# Fitting a nanobody to the helical face of a DUF982 protein

How can a binder cover exposed hydrophobic side chains while satisfying the charged and polar groups beside them? That is the problem posed by this largely helical site on a DUF982 domain-containing protein from Hyphomicrobiales. All structures and binding effects described here are computed, and none is measured.

Target sequence: MDFTPNVWIKDGDFSLREVVSVPDAAEFLEAWPHDRRSPFFYLAENAMQAAINGSIPVEEAREAFETFCTEAGILADEAPKD

Starting nanobody: QVQLQESGGGLVQAGGSLRLSCTTSGRTDGIFVLSWFRQAPGEEREFVGAIRLVNGKTDYADSVKGRFTISRDNAKNTFYLQMNSLKTEDTAVYYCAALDLDTGSFLDFRLYWGQGTQVTVSS

Numbering runs sequentially along each chain and follows no antibody scheme. Each round compares a variant with the reference, the best design so far, and every substitution is in the nanobody.

## CDR3 and the target's helices

What does Asp102Leu + Phe109Tyr do in CDR3? Asp102 has no lasting contact with the target, while Phe109 rests against target Phe40 and Leu43. The pair comes out ahead in the prediction and becomes the reference. Tyr109 keeps the same partners, Leu102 also stays clear of the target, and binder Asp62 loses contact with target Asp35. These contacts do not explain the gain, and neither substitution can be credited alone.

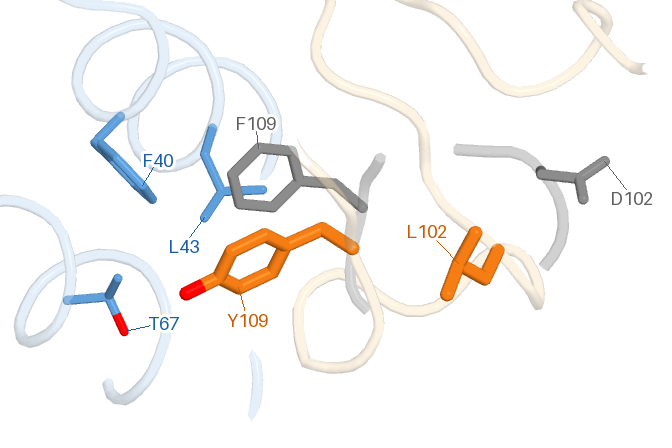
Asp102Leu + Phe109Tyr with target Phe40, Leu43 and Thr67, showing old side chains in gray, new ones in orange and target residues in blue. The close-ups each come from a single predicted structure, whose polar contacts are dashed; some don't hold up in repeat predictions, and the text doesn't count them.

How does Ser105Lys + Phe106Trp fare? Ser105 and the backbone of residue 106 hydrogen-bond to target Glu60, and the Phe106 ring lies among target Leu43, Asn46, Ala47, Ala50, Ile56 and Glu60. The change is expected to hurt. Lys105 only grazes Glu60, while Trp106 bonds to that residue's backbone and shifts toward target Glu63, Ala64 and Thr67. The larger ring may not fit the original patch, though losing the serine's bond could also matter.

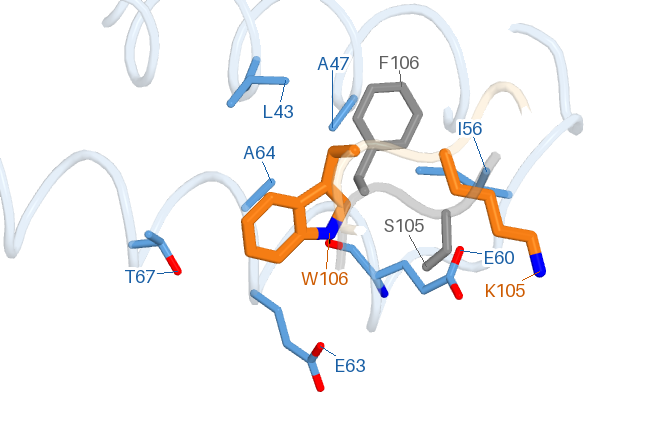
Ser105Lys + Phe106Trp with target Leu43, Ala47, Ile56, Glu60, Glu63, Ala64 and Thr67.

## Around target Tyr42 and Asn46

Ala50 in CDR2 sits against target Tyr42, so what follows from Ala50Gly? The result is a predicted loss. Glycine hardly reaches the tyrosine, suggesting that even a single methyl group provides useful packing here. Its extra backbone flexibility may also carry a cost.

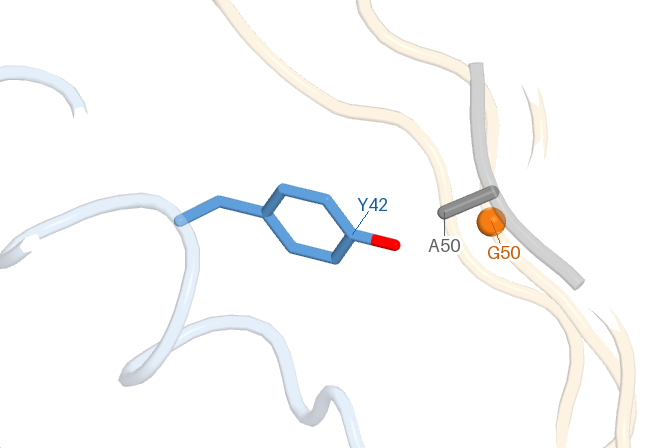
Ala50Gly beside target Tyr42.

What about Phe32Asp, where the CDR1 ring meets target Tyr42, Leu43 and Asn46? It is predicted to weaken binding. Asp32 retains only a glancing contact with Asn46, although binder Leu99 picks up target Phe40. A short, charged side chain is probably a poor cover for this partly hydrophobic surface.

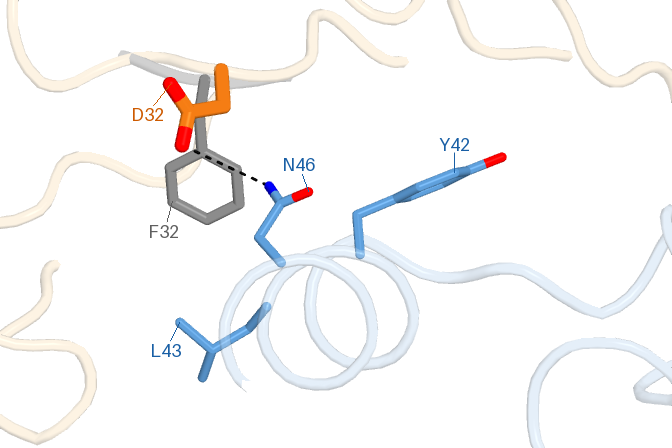
Phe32Asp with target Tyr42, Leu43 and Asn46.

And if Phe32Ile replaces that same ring against target Tyr42, Leu43 and Asn46? This is expected to help, and Ile32 joins the reference. It contacts Leu43 and Asn46 but gives up Tyr42. Taken with the aspartate result, this suggests that the position favors a hydrophobic group without needing a ring. The contacts alone do not show why isoleucine is preferred.

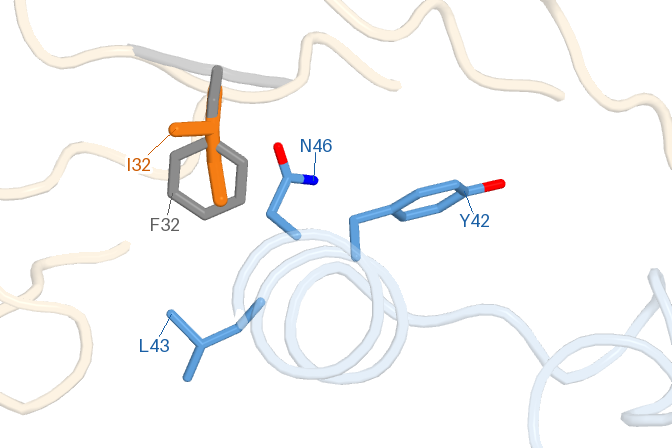
Phe32Ile with target Tyr42, Leu43 and Asn46.

What happens when Phe106Gln puts an amide in place of the CDR3 ring spanning target Leu43, Asn46, Ala47, Ala50, Ile56 and Glu60? The variant comes out behind in the prediction. Gln106 hydrogen-bonds to Asn46, touches Ala47 and keeps the backbone bond to Glu60, but covers less of the patch. The binder's framework residues Phe37 and Phe47 also lose target contacts. The new hydrogen bond apparently cannot repay the lost packing.

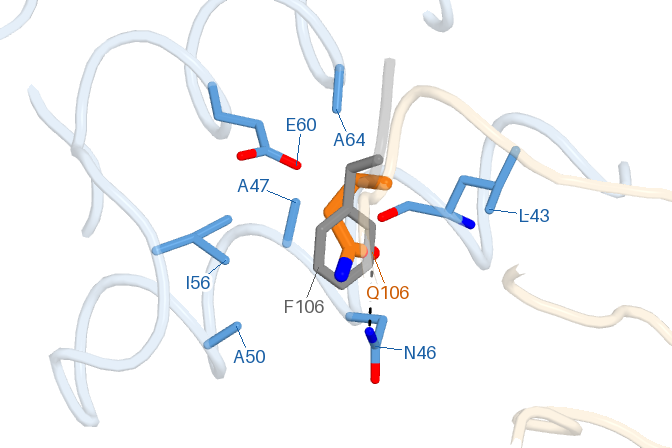
Phe106Gln with target Leu43, Asn46, Ala47, Ala50, Ile56 and Glu60.

How does CDR2 respond to Arg52Trp? Arg52 lies along target Tyr42 and forms a salt bridge with target Glu45, despite the nearby positive charge of target Arg37. The substitution is predicted to be strongly deleterious. Trp52 still touches Glu45 but loses both the salt bridge and Tyr42, while binder Asp59 gains a hydrogen bond to target His34. Arginine's charge pairing and packing seem to outweigh any repulsion from Arg37.

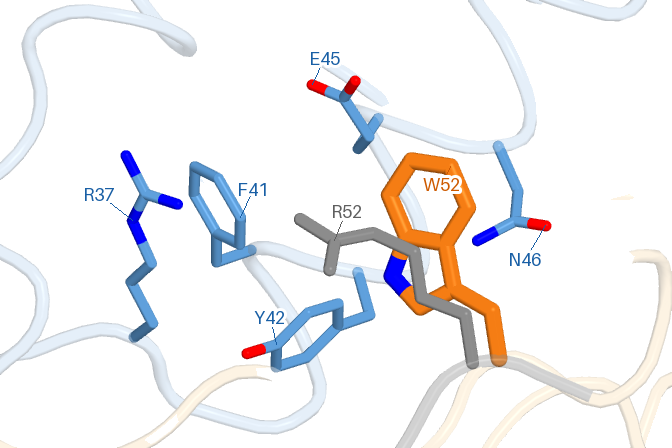
Arg52Trp with target Arg37, Phe41, Tyr42, Glu45 and Asn46.

## Target Pro39 and the surrounding surface

What is the effect of Leu99Ser + Leu101Ile in CDR3? Leu99 covers target Pro39 and Leu43, whereas Leu101 only brushes Leu43. Together the substitutions are predicted to weaken binding. Ile101 settles closer to Leu43, but Ser99 scarcely reaches Pro39, and binder Phe47, Asp62 and Phe106 each lose some contact. Removing hydrophobic bulk at 99 is a plausible cause, though this round does not isolate it.

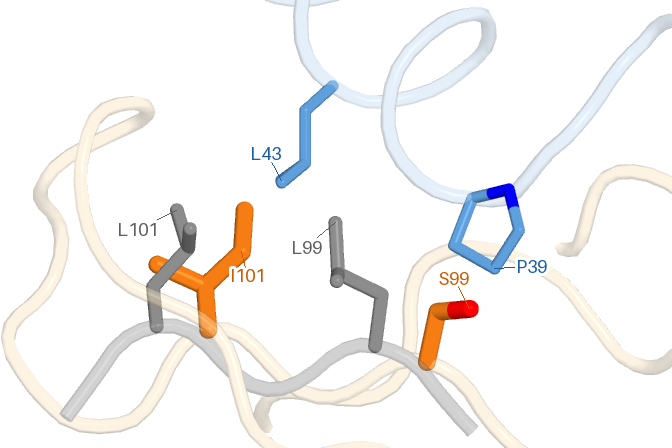
Leu99Ser + Leu101Ile with target Pro39 and Leu43.

Where does Ala50Met + Tyr109Leu lead? Ala50 contacts target Tyr42, and in the current reference Tyr109 meets target Phe40, Leu43 and Thr67. The variant comes out far behind in the prediction. It cannot be placed reliably on the target, so its contacts are unknown. Methionine might crowd Tyr42, but its effect cannot be separated from that of Leu109.

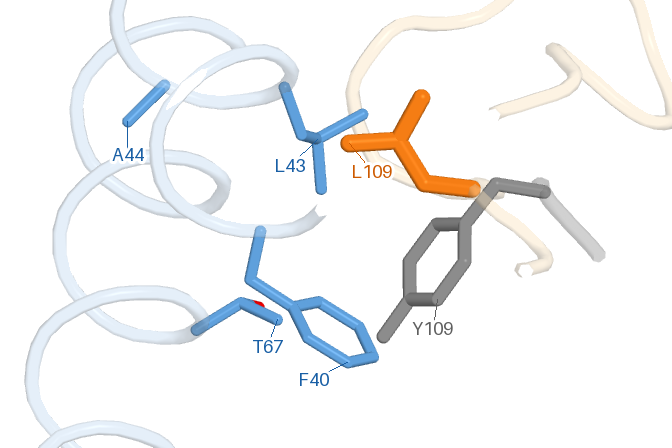
Tyr109Leu with target Phe40, Leu43, Ala44 and Thr67, the variant overlaid on the earlier design's pose.

What does Asp59Ile do to a CDR2 position that forms a salt bridge with target Arg37 and a hydrogen bond with target Tyr42? It brings a large predicted loss, and no dependable bound arrangement emerges. Isoleucine can make neither polar interaction, so the carboxylate probably helps to anchor this side of the interface.

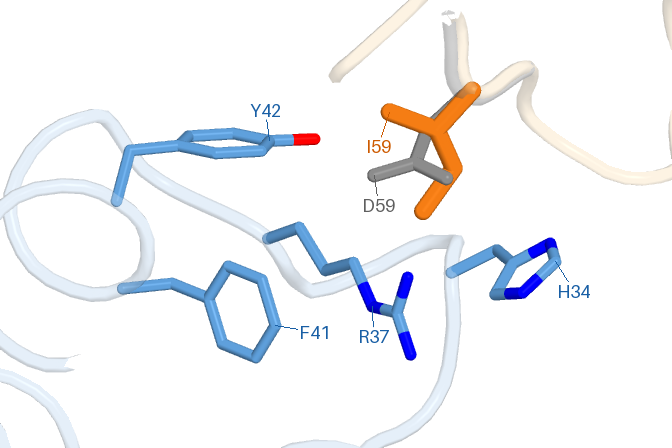
Asp59Ile with target His34, Arg37, Phe41 and Tyr42, the variant overlaid on the earlier design's pose.

Leu111 in CDR3 leans on target Pro39, so how does Leu111Gly compare? It is expected to hurt considerably. Gly111 makes no persistent contact, binder Phe37 leaves Pro39, and binder Phe47 leaves target His34 and Arg37. New contacts from binder Asp59 and Leu107 do not compensate. The leucine may both cover the proline and help seat the framework against the target.

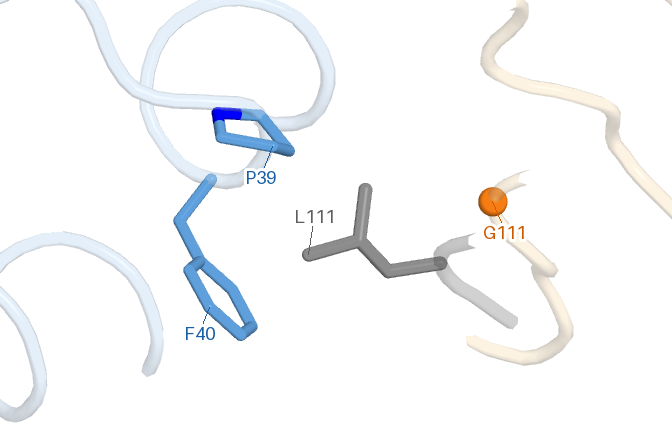
Leu111Gly with target Pro39 and Phe40.

## Along the CDR3 contact surface

What if Phe106Arg brings a charge to where the ring meets target Leu43, Asn46, Ala47, Ala50, Ile56 and Glu60? This is predicted to be neutral, and the reference keeps Phe106. Arg106 hydrogen-bonds to Asn46 and lies against Ala47 and Ile56. Binder Leu99, Leu107 and Tyr109 gain contacts as binder Phe37 and Phe47 lose them. Arginine reaches Ile56 where glutamine does not, so its length may let it stand in for the ring.

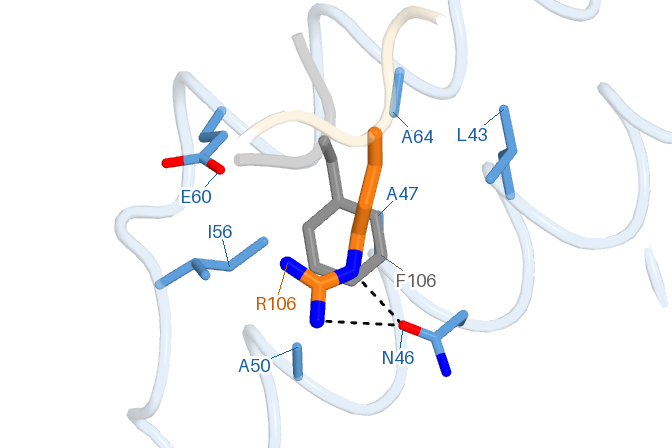
Phe106Arg with target Leu43, Asn46, Ala47, Ala50, Ile56 and Glu60.

How does Leu111Tyr fare, exchanging the leucine on target Pro39 for an aromatic ring? It is predicted to weaken binding greatly. Tyr111 still touches Pro39, yet binder Phe37 and Phe47 lose the same contacts as they do with glycine. Since both a smaller and a larger residue disturb the framework's contacts, leucine's particular size and shape appear to matter.

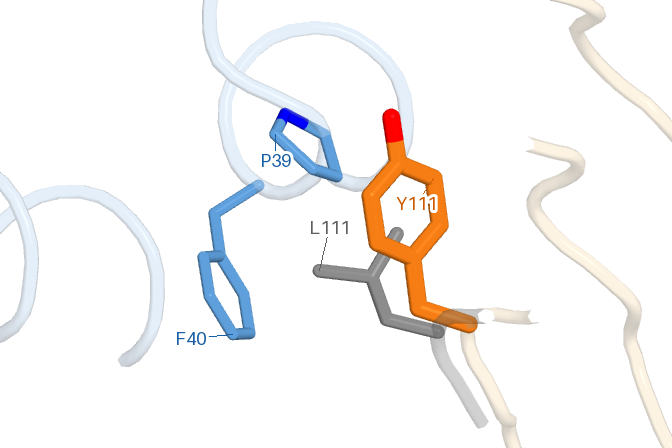
Leu111Tyr with target Pro39 and Phe40.

What comes of Tyr109Gln, given that the tyrosine rests on target Phe40, Leu43 and Thr67? The substitution is predicted to be beneficial and is carried into the reference. Gln109 keeps Phe40 and Leu43 but releases Thr67. Meanwhile binder Val33 gains target Pro39, and binder Phe47 loses target His34. A ring is evidently dispensable here, and the slimmer side chain may allow a better fit around Pro39.

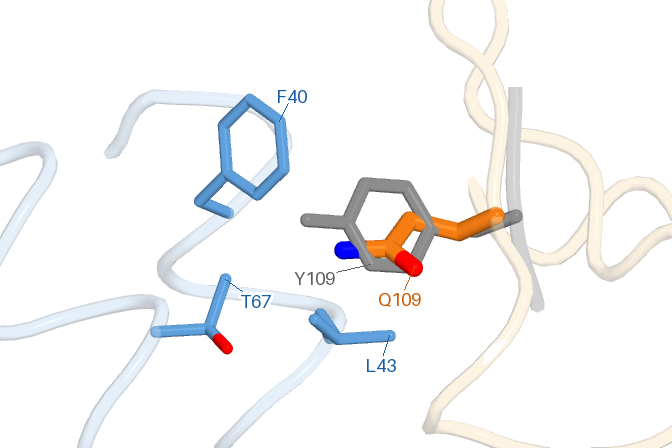
Tyr109Gln with target Phe40, Leu43 and Thr67.

With binder Leu99 now contacting target Pro39, Phe40 and Leu43, what does Leu99Val do? The predicted loss is large. Val99 reaches only Pro39, while binder Val33 loses that proline and binder Gln109 loses Phe40. Valine is hydrophobic but one carbon shorter, so reach seems essential, a reading that also fits the earlier variant containing Ser99.

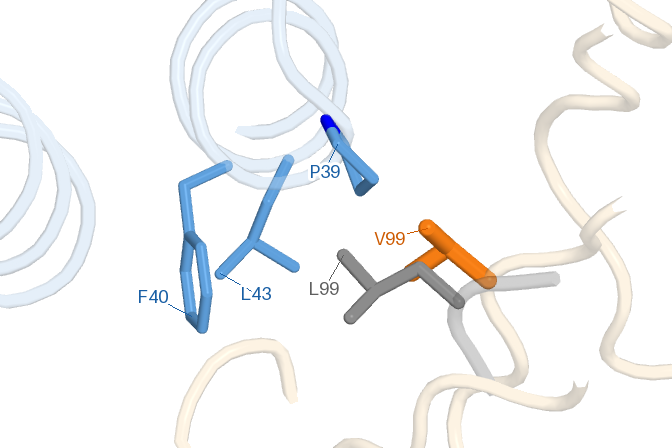
Leu99Val with target Pro39, Phe40 and Leu43.

What about the same shortening in Leu107Val, where the leucine lies against target Glu60 and Glu63? The prediction is essentially unchanged, and Leu107 stays in the reference. Val107 touches both glutamates, which suggests that this contact depends less on side-chain length.

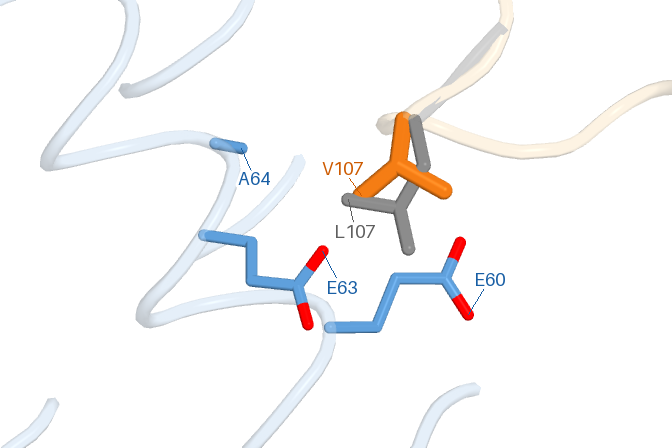
Leu107Val with target Glu60, Glu63 and Ala64.

## Target Glu45 and Glu60

How does Arg52Asn compare with an arginine that contacts target Tyr42 and pairs with target Glu45? It comes out behind in the prediction. Asn52 keeps Tyr42 and hydrogen-bonds to target Glu45 and Asn46. Among other shifts, binder Val54 replaces Ile32 against Asn46. Neutral hydrogen bonds probably make up for only part of the salt bridge, consistent with a milder loss than tryptophan gives.

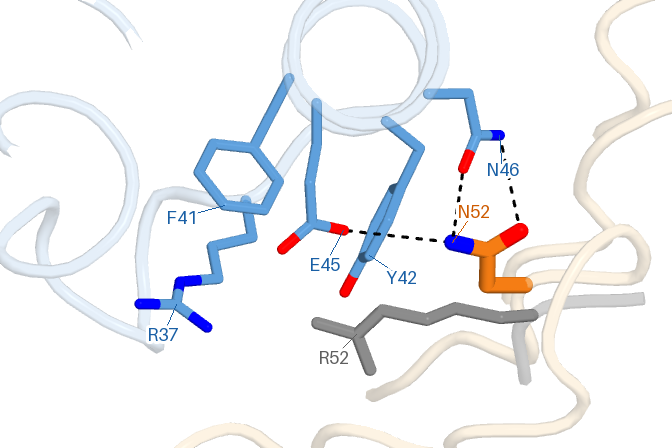
Arg52Asn with target Arg37, Phe41, Tyr42, Glu45 and Asn46.

What results from Ser105Ala + Phe106Ser? Both original residues hydrogen-bond to target Glu60, and the ring also covers target Leu43, Asn46, Ala47, Ala50 and Ile56. The pair is expected to hurt severely. Neither new residue holds a stable contact, and binder Val33, Leu99 and Leu107 lose some of their packing. Leaving the ring's patch bare is a likely cause, although the missing Ser105 bond may share the blame.

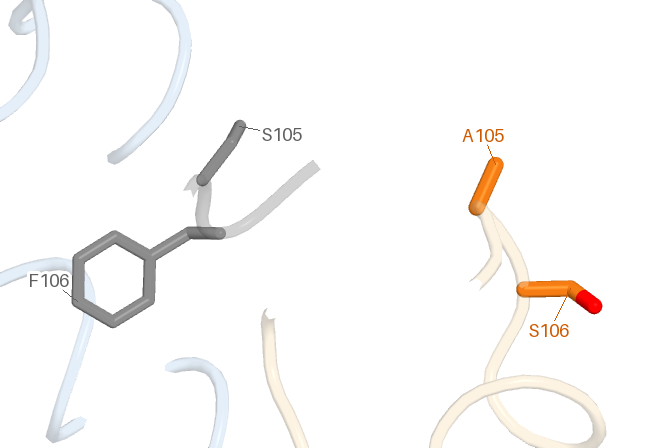
Ser105Ala + Phe106Ser, with the old binder overlaid on the new pose and no target residue near enough to draw.

## The whole interface

Which design leads the series? It differs from the start by Phe32Ile + Asp102Leu + Phe109Gln and comes out far ahead of it in the prediction, with a confidently modelled interface. Leu102 is never tested alone, so its contribution remains unknown.

Final nanobody: QVQLQESGGGLVQAGGSLRLSCTTSGRTDGIIVLSWFRQAPGEEREFVGAIRLVNGKTDYADSVKGRFTISRDNAKNTFYLQMNSLKTEDTAVYYCAALDLLTGSFLDQRLYWGQGTQVTVSS

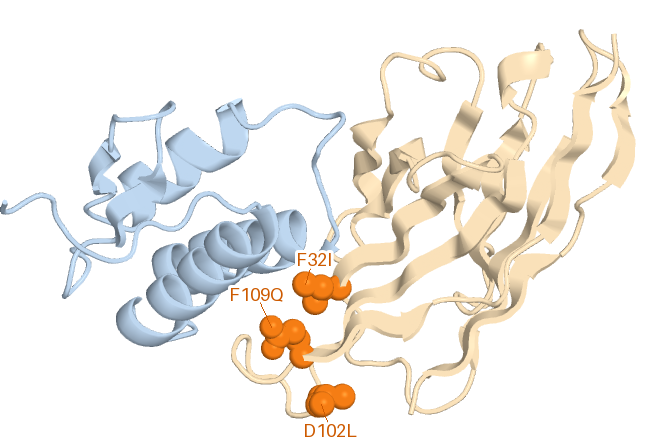
The final complex, with the target in pale blue, the binder in pale orange and side chains that differ from the start as orange spheres.

What does this target want from a binder? The predictions favor well-fitted hydrophobic side chains over target Pro39, Phe40, Tyr42 and Leu43: leucines at binder positions 99 and 111, isoleucine at 32 and alanine at 50, supported by framework Phe37 and Phe47. Position 106 does best with a side chain that reaches across target Ala47 and Ile56, as phenylalanine and arginine both do. Glutamine is preferred to tyrosine at 109, while 107 accepts leucine or valine.

Around this center, the predictions favor complementary charges, with binder Arg52 facing target Glu45 and binder Asp59 engaging target Arg37 and Tyr42. They argue against removing either charge, shortening Leu99, replacing Leu111 with glycine or tyrosine, or placing glycine at 50, aspartate at 32 or a shorter polar residue at 106.